# Nanobody substitutions against an HTH cro/C1-type domain-containing protein

The target, an HTH cro/C1-type domain-containing protein: MEMYNPPHPGEVIKGLWLKPANISITEAAKALAVSRKTLSKIINGNGSVTPEMAVRLSIALGGSAESWIGHQVTYDLWQIKQYKHELGVNVLKVA

The starting nanobody, numbered sequentially along its chain: QVQLQESGGGLVQAGGSLRLSCAASGTISSIYASGWYRQAPGKERELVAGIMSDGMIVYADSVKGRFTISRDNAKNTVYLQMNSLKPEDTAVYYCAVLTNPPGTPRRLLTYWGQGTQVTVSS

Predicted complex (target, then binder):
Amino acid sequence: MEMYNPPHPGEVIKGLWLKPANISITEAAKALAVSRKTLSKIINGNGSVTPEMAVRLSIALGGSAESWIGHQVTYDLWQIKQYKHELGVNVLKVA
Amino acid sequence: QVQLQESGGGLVQAGGSLRLSCAASGTISSIYASGWYRQAPGKERELVAGIMSDGMIVYADSVKGRFTISRDNAKNTVYLQMNSLKPEDTAVYYCAVLTNPPGTPRRLLTYWGQGTQVTVSS
Repeated sequence: MEMYNPPHPGEVIKGLWLKPANISITEAAKALAVSRKTLSKIINGNGSVTPEMAVRLSIALGGSAESWIGHQVTYDLWQIKQYKHELGVNVLKVA
Repeated sequence: QVQLQESGGGLVQAGGSLRLSCAASGTISSIYASGWYRQAPGKERELVAGIMSDGMIVYADSVKGRFTISRDNAKNTVYLQMNSLKPEDTAVYYCAVLTNPPGTPRRLLTYWGQGTQVTVSS
């Protein structure tokens, strides 16, 4: 069943790994081999977990890259569906 | 508010098993993730195992193959089955959940249990 109002994966990274262990964004970015800016965007919900980032997360934190990217896709789809009627898209007619 | 009730800790001989339980009660809108953490004296708190809303499970390398996290959504309860226990597993174990508190419009908050002592004797 689709999760209602799913969190951005950055909220889960922050809440499950960073805050509980007092791990700074700087320390986590070093482990992920990305810039602090790149990770900070994800943590704040302003950047996306790309397929490459999903692989980095799976190595550093565990889980699968597929699951990490799936969290991002689930978030993105839910956000877009809240305004889908404003996209101006019509059914494609072929006859 | 969310309250977490931990149980199952105690003293056990090396090679033994324990099962920790963490029951969540109170006003719960959605649980996005649950986890077990541990902190040994003089060490930093570390994530032992986590389970996410989509069923993704993560383990610390030190416990892979020995510990199993699971949950019962009907009871809002998360479990940690700890097998083949070693003296280095001795720590206070904490349960945590990430959820939205009711009446708060924002962001996941982490709610913590009070911790349960696990002591593994050699």

All structures and binding effects here are computed predictions, not experimental measurements.

## Step 1: M52F

Q: The binder's M52, in CDR2, packs against target V12, W17, W68 and H71. Is there any binding benefit from M52F?

A: No predicted benefit, and no harm. Phenylalanine keeps those partners and adds target L16, while nearby contacts shift a little. This largely hydrophobic patch seems to accept either side chain. M52 stays.

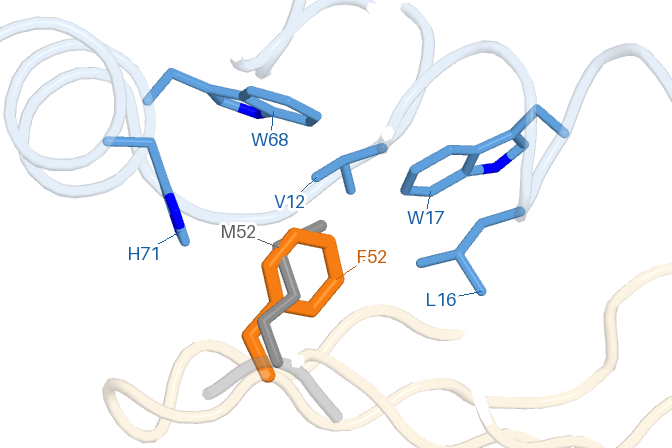
M52F beside target V12, L16, W17, W68 and H71, with the old side chain gray, the new one orange and target residues blue. Each close-up shows one of several predicted models, with close polar atoms joined by dashes; the discussion ignores those that don't recur across predictions.

## Step 2: L108M

Q: The binder's L108, in CDR3, rests on target P7 and E11. Is the L108M variant a stronger binder than the best design so far?

A: No, it is predicted to be equivalent. Methionine, similarly sized and nonpolar, covers the same residues, although binder L47 and L98 lose touch with target L16. Leucine is kept.

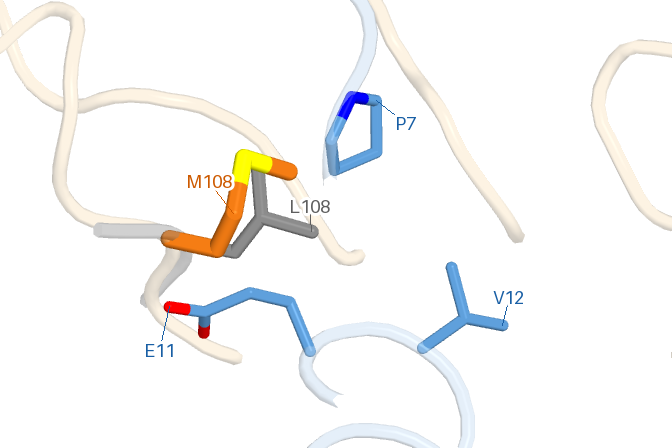
L108M with target P7, E11 and V12.

## Step 3: V58K

Q: The binder's V58, in CDR2, sits against target W17 and G62. Does V58K reduce binding to the target?

A: Yes, predicted binding falls sharply. No reliable arrangement of the complex emerges, so the new contacts are unknown. A long, charged side chain probably suits this snug, nonpolar spot poorly. Valine stays.

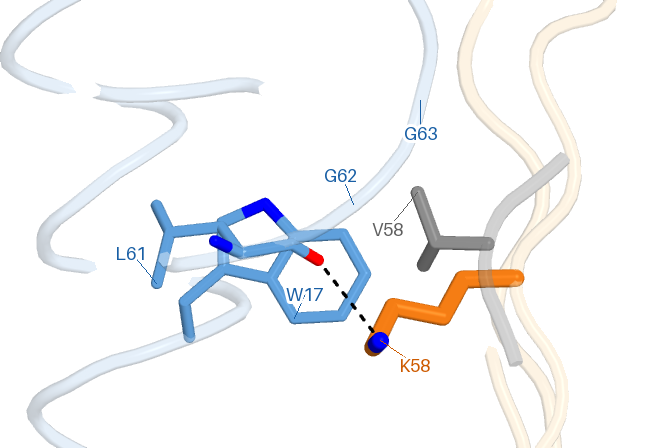
V58K with target W17, L61, G62 and G63.

## Step 4: S34R

Q: The binder's S34, in CDR1, only grazes target L16. May I ask whether S34R is bad news for binding?

A: No, the prediction is neither good nor bad. Arginine finds no lasting partner on the target, and binder L47 slips off target L16. The large side chain may simply point away from the interface. Serine is retained.

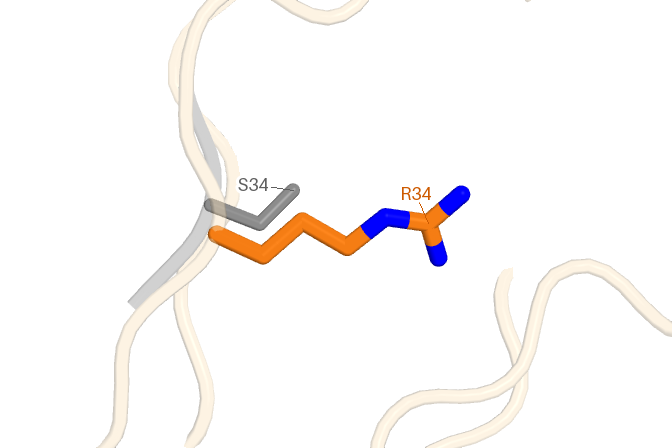
S34R, with no target residue near enough to draw.

## Step 5: A33K

Q: The binder's A33, in CDR1, packs against target L16. Is the A33K variant likely to gain or lose affinity?

A: It is predicted to lose a great deal, and the complex cannot be modelled with confidence. Alanine fits closely against the leucine, where lysine would plausibly bring both crowding and a buried charge. A33 stays.

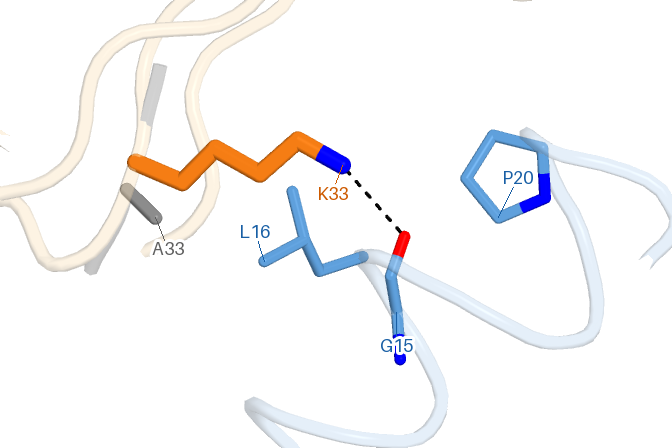
A33K with target G15, L16 and P20.

## Step 6: T99A

Q: The binder's T99, in CDR3, has no stable contact with the target. True or false: compared with the best design so far, T99A changes binding very little.

A: False; predicted binding improves. Alanine makes no stable contact either, and binder L47 loses target L16, so the contacts do not explain the gain. Removing a branched side chain might help the loop settle. T99A is carried forward.

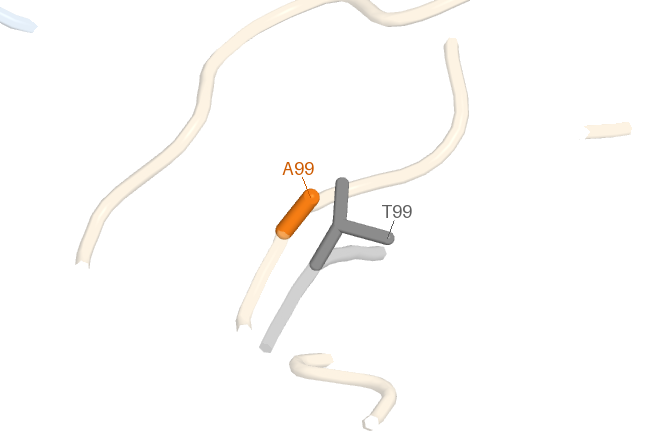
T99A, with no target residue close enough to show.

## Step 7: I31V

Q: The binder's I31, in CDR1, just brushes target M3. Does I31V bring any binding benefit?

A: Neither benefit nor harm is predicted. Valine brushes the same residue, suggesting that the trimmed carbon contributes little. The substitution is not adopted.

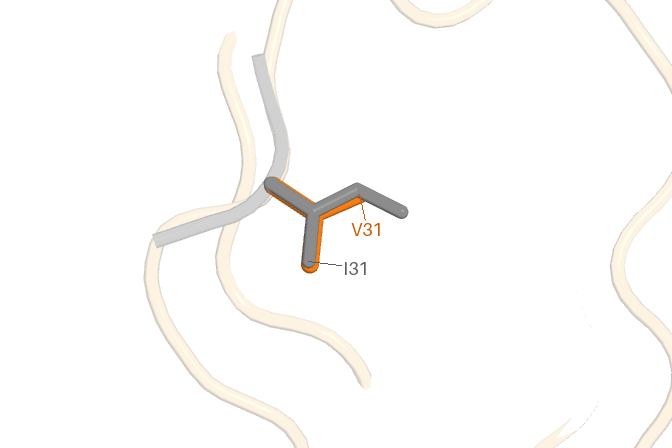
I31V, with no target residue within drawing range.

## Step 8: L98Y

Q: The binder's L98, in CDR3, currently lies against target V12 and G15. Is the L98Y variant a stronger binder than the best design so far?

A: No, it is predicted to be weaker. Tyrosine keeps target G15, packs against E11 and hydrogen-bonds to its backbone, but gives up V12. The new bond apparently cannot make up for leucine's hydrophobic fit against this helix. L98 remains.

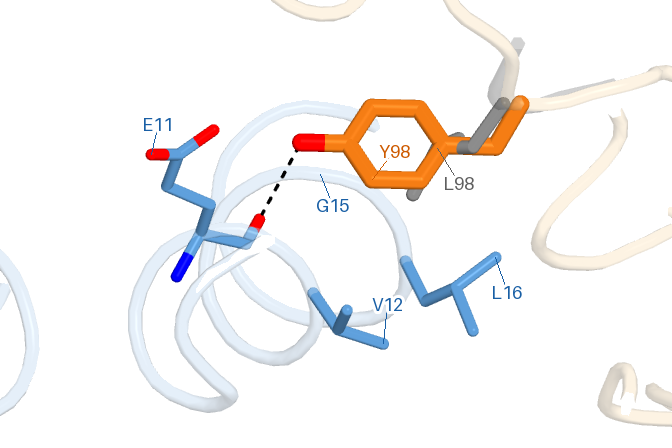
L98Y with target E11, V12, G15 and L16.

## Step 9: G35D

Q: The binder's G35, in CDR1, makes only faint contact with target L16. Does G35D reduce binding?

A: Yes, the predicted reduction is large. Aspartate presses against target L16, and binder T110 gains a hydrogen bond to the backbone of target G15. The added contact probably comes at the cost of putting a carboxylate against a hydrocarbon surface, where room may be scarce. Glycine stays.

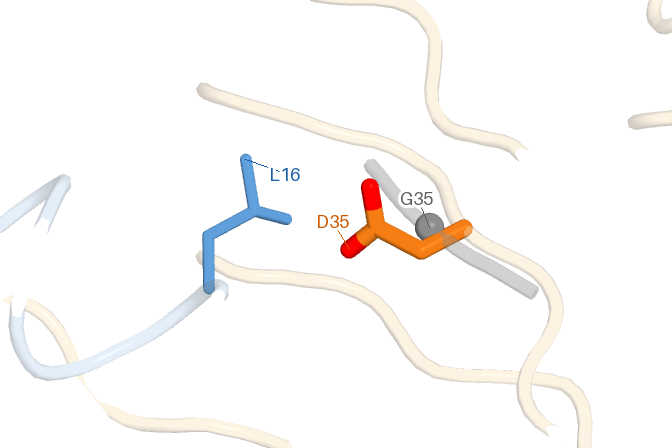
G35D with target L16.

## Step 10: N100R

Q: The binder's N100, in CDR3, lightly touches target N5. If you don't mind my asking, is N100R bad news for binding?

A: No, the prediction is good news. Arginine packs along target N5 and hydrogen-bonds to its backbone, while binder M52 regains contact with target W17. The longer side chain seems able to reach a loop that asparagine only skims. N100R joins T99A in the best design so far.

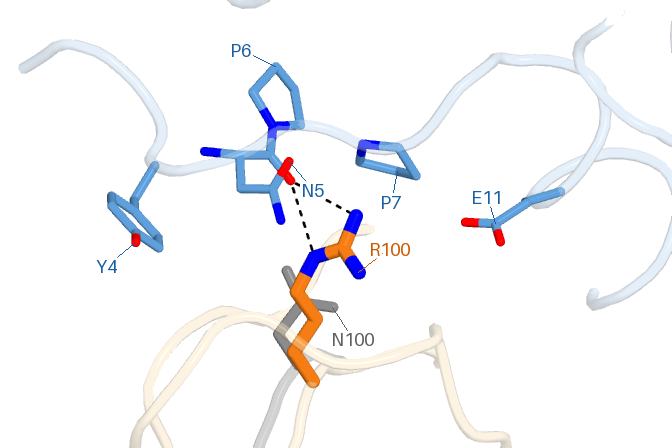
N100R with target Y4, N5, P6, P7 and E11.

## Step 11: T110N

Q: The binder's T110, in CDR3, grazes target G15. Assess whether the T110N variant is likely to gain or lose affinity.

A: Likely neither; predicted affinity holds. Asparagine hydrogen-bonds to the backbone of target G15, but such a bond may merely replace one made with water. Threonine is kept.

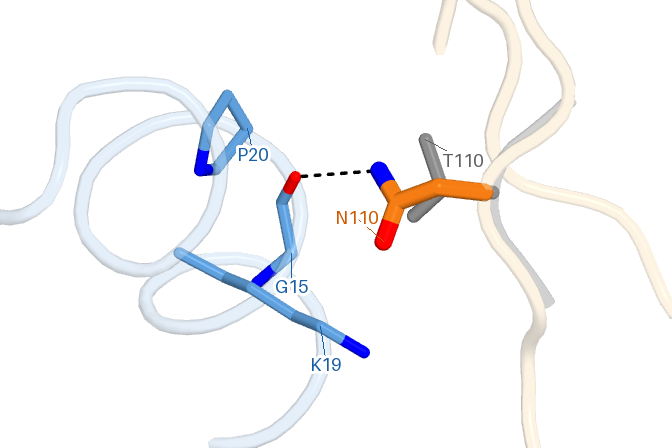
T110N with target G15, K19 and P20.

## Step 12: I57L

Q: The binder's I57, in CDR2, has only marginal contact with target G63. True or false: I57L changes binding very little.

A: True, according to the prediction. Leucine's contact is just as marginal, so moving the side chain's branch probably alters little that the target meets. I57 stays.

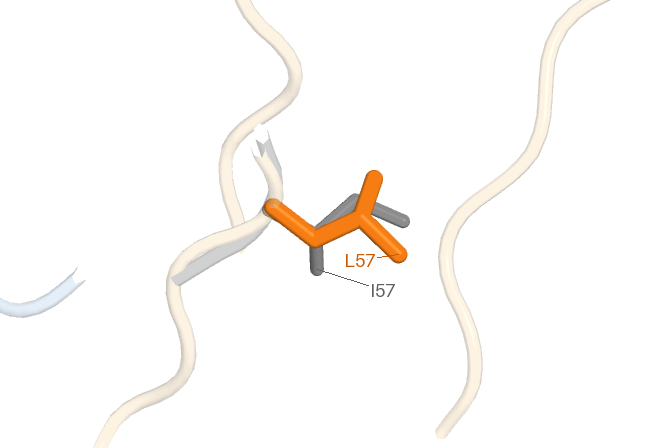
I57L, with no target residue near enough to appear.

## Step 13: P105V

Q: The binder's P105, in CDR3, skims target Y4 and N5. Any binding benefit from P105V?

A: None is predicted, nor any harm. Valine settles against target Y4 and no longer touches N5. The firmer contact may be too small to matter, or offset by losing proline's rigidity. Proline is retained.

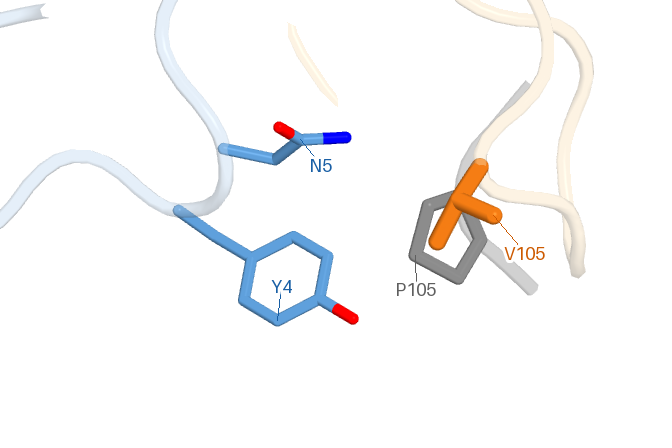
P105V with target Y4 and N5.

## Step 14: G35R

Q: Binder G35 still lies just within reach of target L16. Is the G35R variant a stronger binder than the best design so far?

A: No, it is predicted to be far weaker, with no dependable placement on the target. Both charges fare badly here, which suggests that target L16 needs the space glycine leaves, uncharged surroundings, or both. G35 stays.

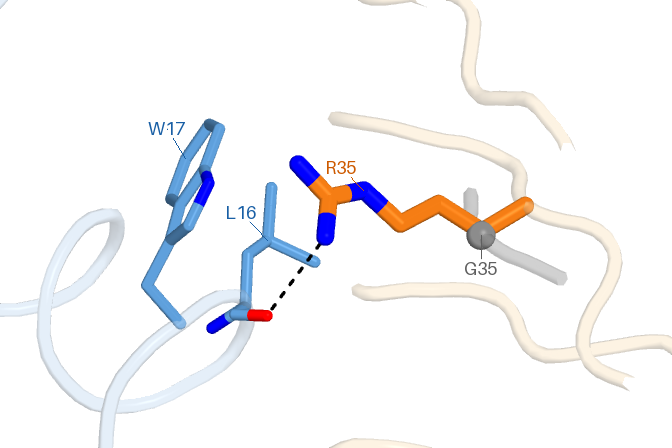
G35R with target L16 and W17.

## Step 15: T110Q

Q: Binder T110 makes only glancing contact with target G15. Does T110Q reduce binding?

A: No, modelled binding holds. Glutamine packs against target G15 and hydrogen-bonds to its backbone. As with asparagine, a neutral amide seems to fit without adding much. Threonine remains.

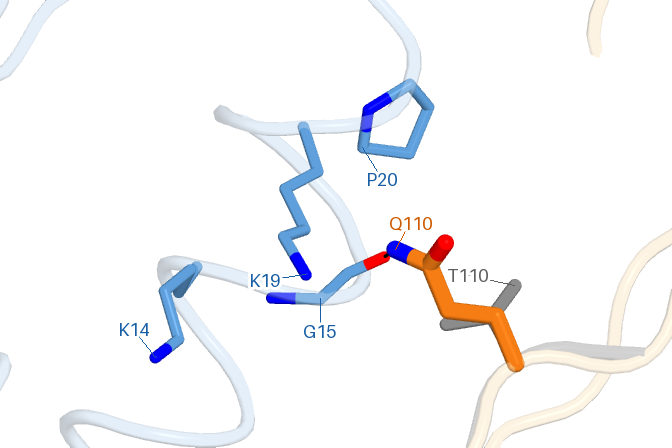
T110Q with target K14, G15, K19 and P20.

## Step 16: T110K

Q: Binder T110 sits at the edge of contact with target G15. Might I ask whether T110K is bad news for binding?

A: Yes, the prediction is bad news. Lysine lies against target P20, and binder Y37 loses its packing against target L16. Since the neutral amides are tolerated, a positive charge near target K19 may be responsible, as may the disturbance to binder Y37. T110 is kept.

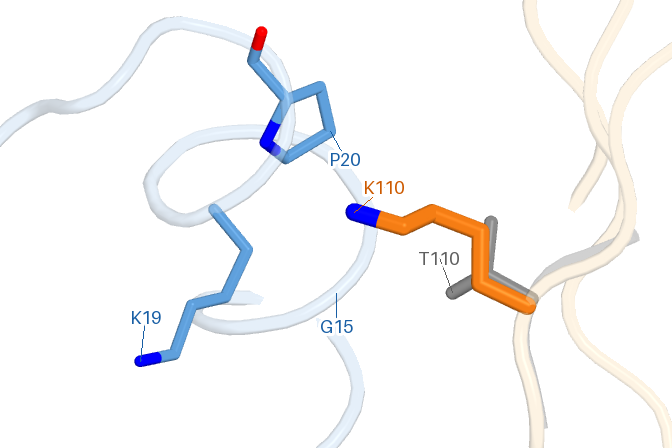
T110K with target G15, K19 and P20.

## The final design

The best design overall carries T99A and N100R. It is predicted to bind far better than the starting nanobody, with moderate confidence in the modelled interface.

Its sequence: QVQLQESGGGLVQAGGSLRLSCAASGTISSIYASGWYRQAPGKERELVAGIMSDGMIVYADSVKGRFTISRDNAKNTVYLQMNSLKPEDTAVYYCAVLARPPGTPRRLLTYWGQGTQVTVSS

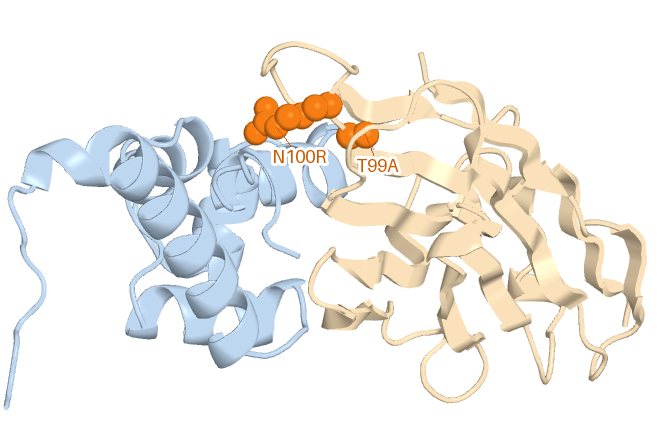
The final complex, with the target pale blue, the binder pale orange and the side chains that differ from the start as orange spheres.

## What this target wants from a binder

The predictions favor close, nonpolar packing around target V12, L16 and W17. Binder A33, L47, M52, V58 and L98 supply it, and phenylalanine serves about as well at 52. Binder Y37 hydrogen-bonds to the backbone of target L16 and, with binder W112, covers target P20. Leucine or methionine at binder 108 suits target P7 and E11.

Polar contacts flank this core. Binder R100 reaches the backbone of target N5, and binder Y32 bonds to the backbone of target Y4 and N5. Binder D54 hydrogen-bonds to target S67 and H71, beside binder M56 on target W68. Binder Y32, Y37, L47, D54, M56 and W112 are never varied, so their roles rest on modelled contacts alone.

The predictions also favor alanine at binder 99, glycine at 35 and a neutral polar residue at 110, while 31, 34, 57 and 105 tolerate the substitutions tried. They argue against charged side chains at binder 33, 35 and 58, tyrosine at 98 and lysine at 110. An extra hydrogen bond does not by itself improve predicted binding, particularly when hydrophobic packing is given up for it.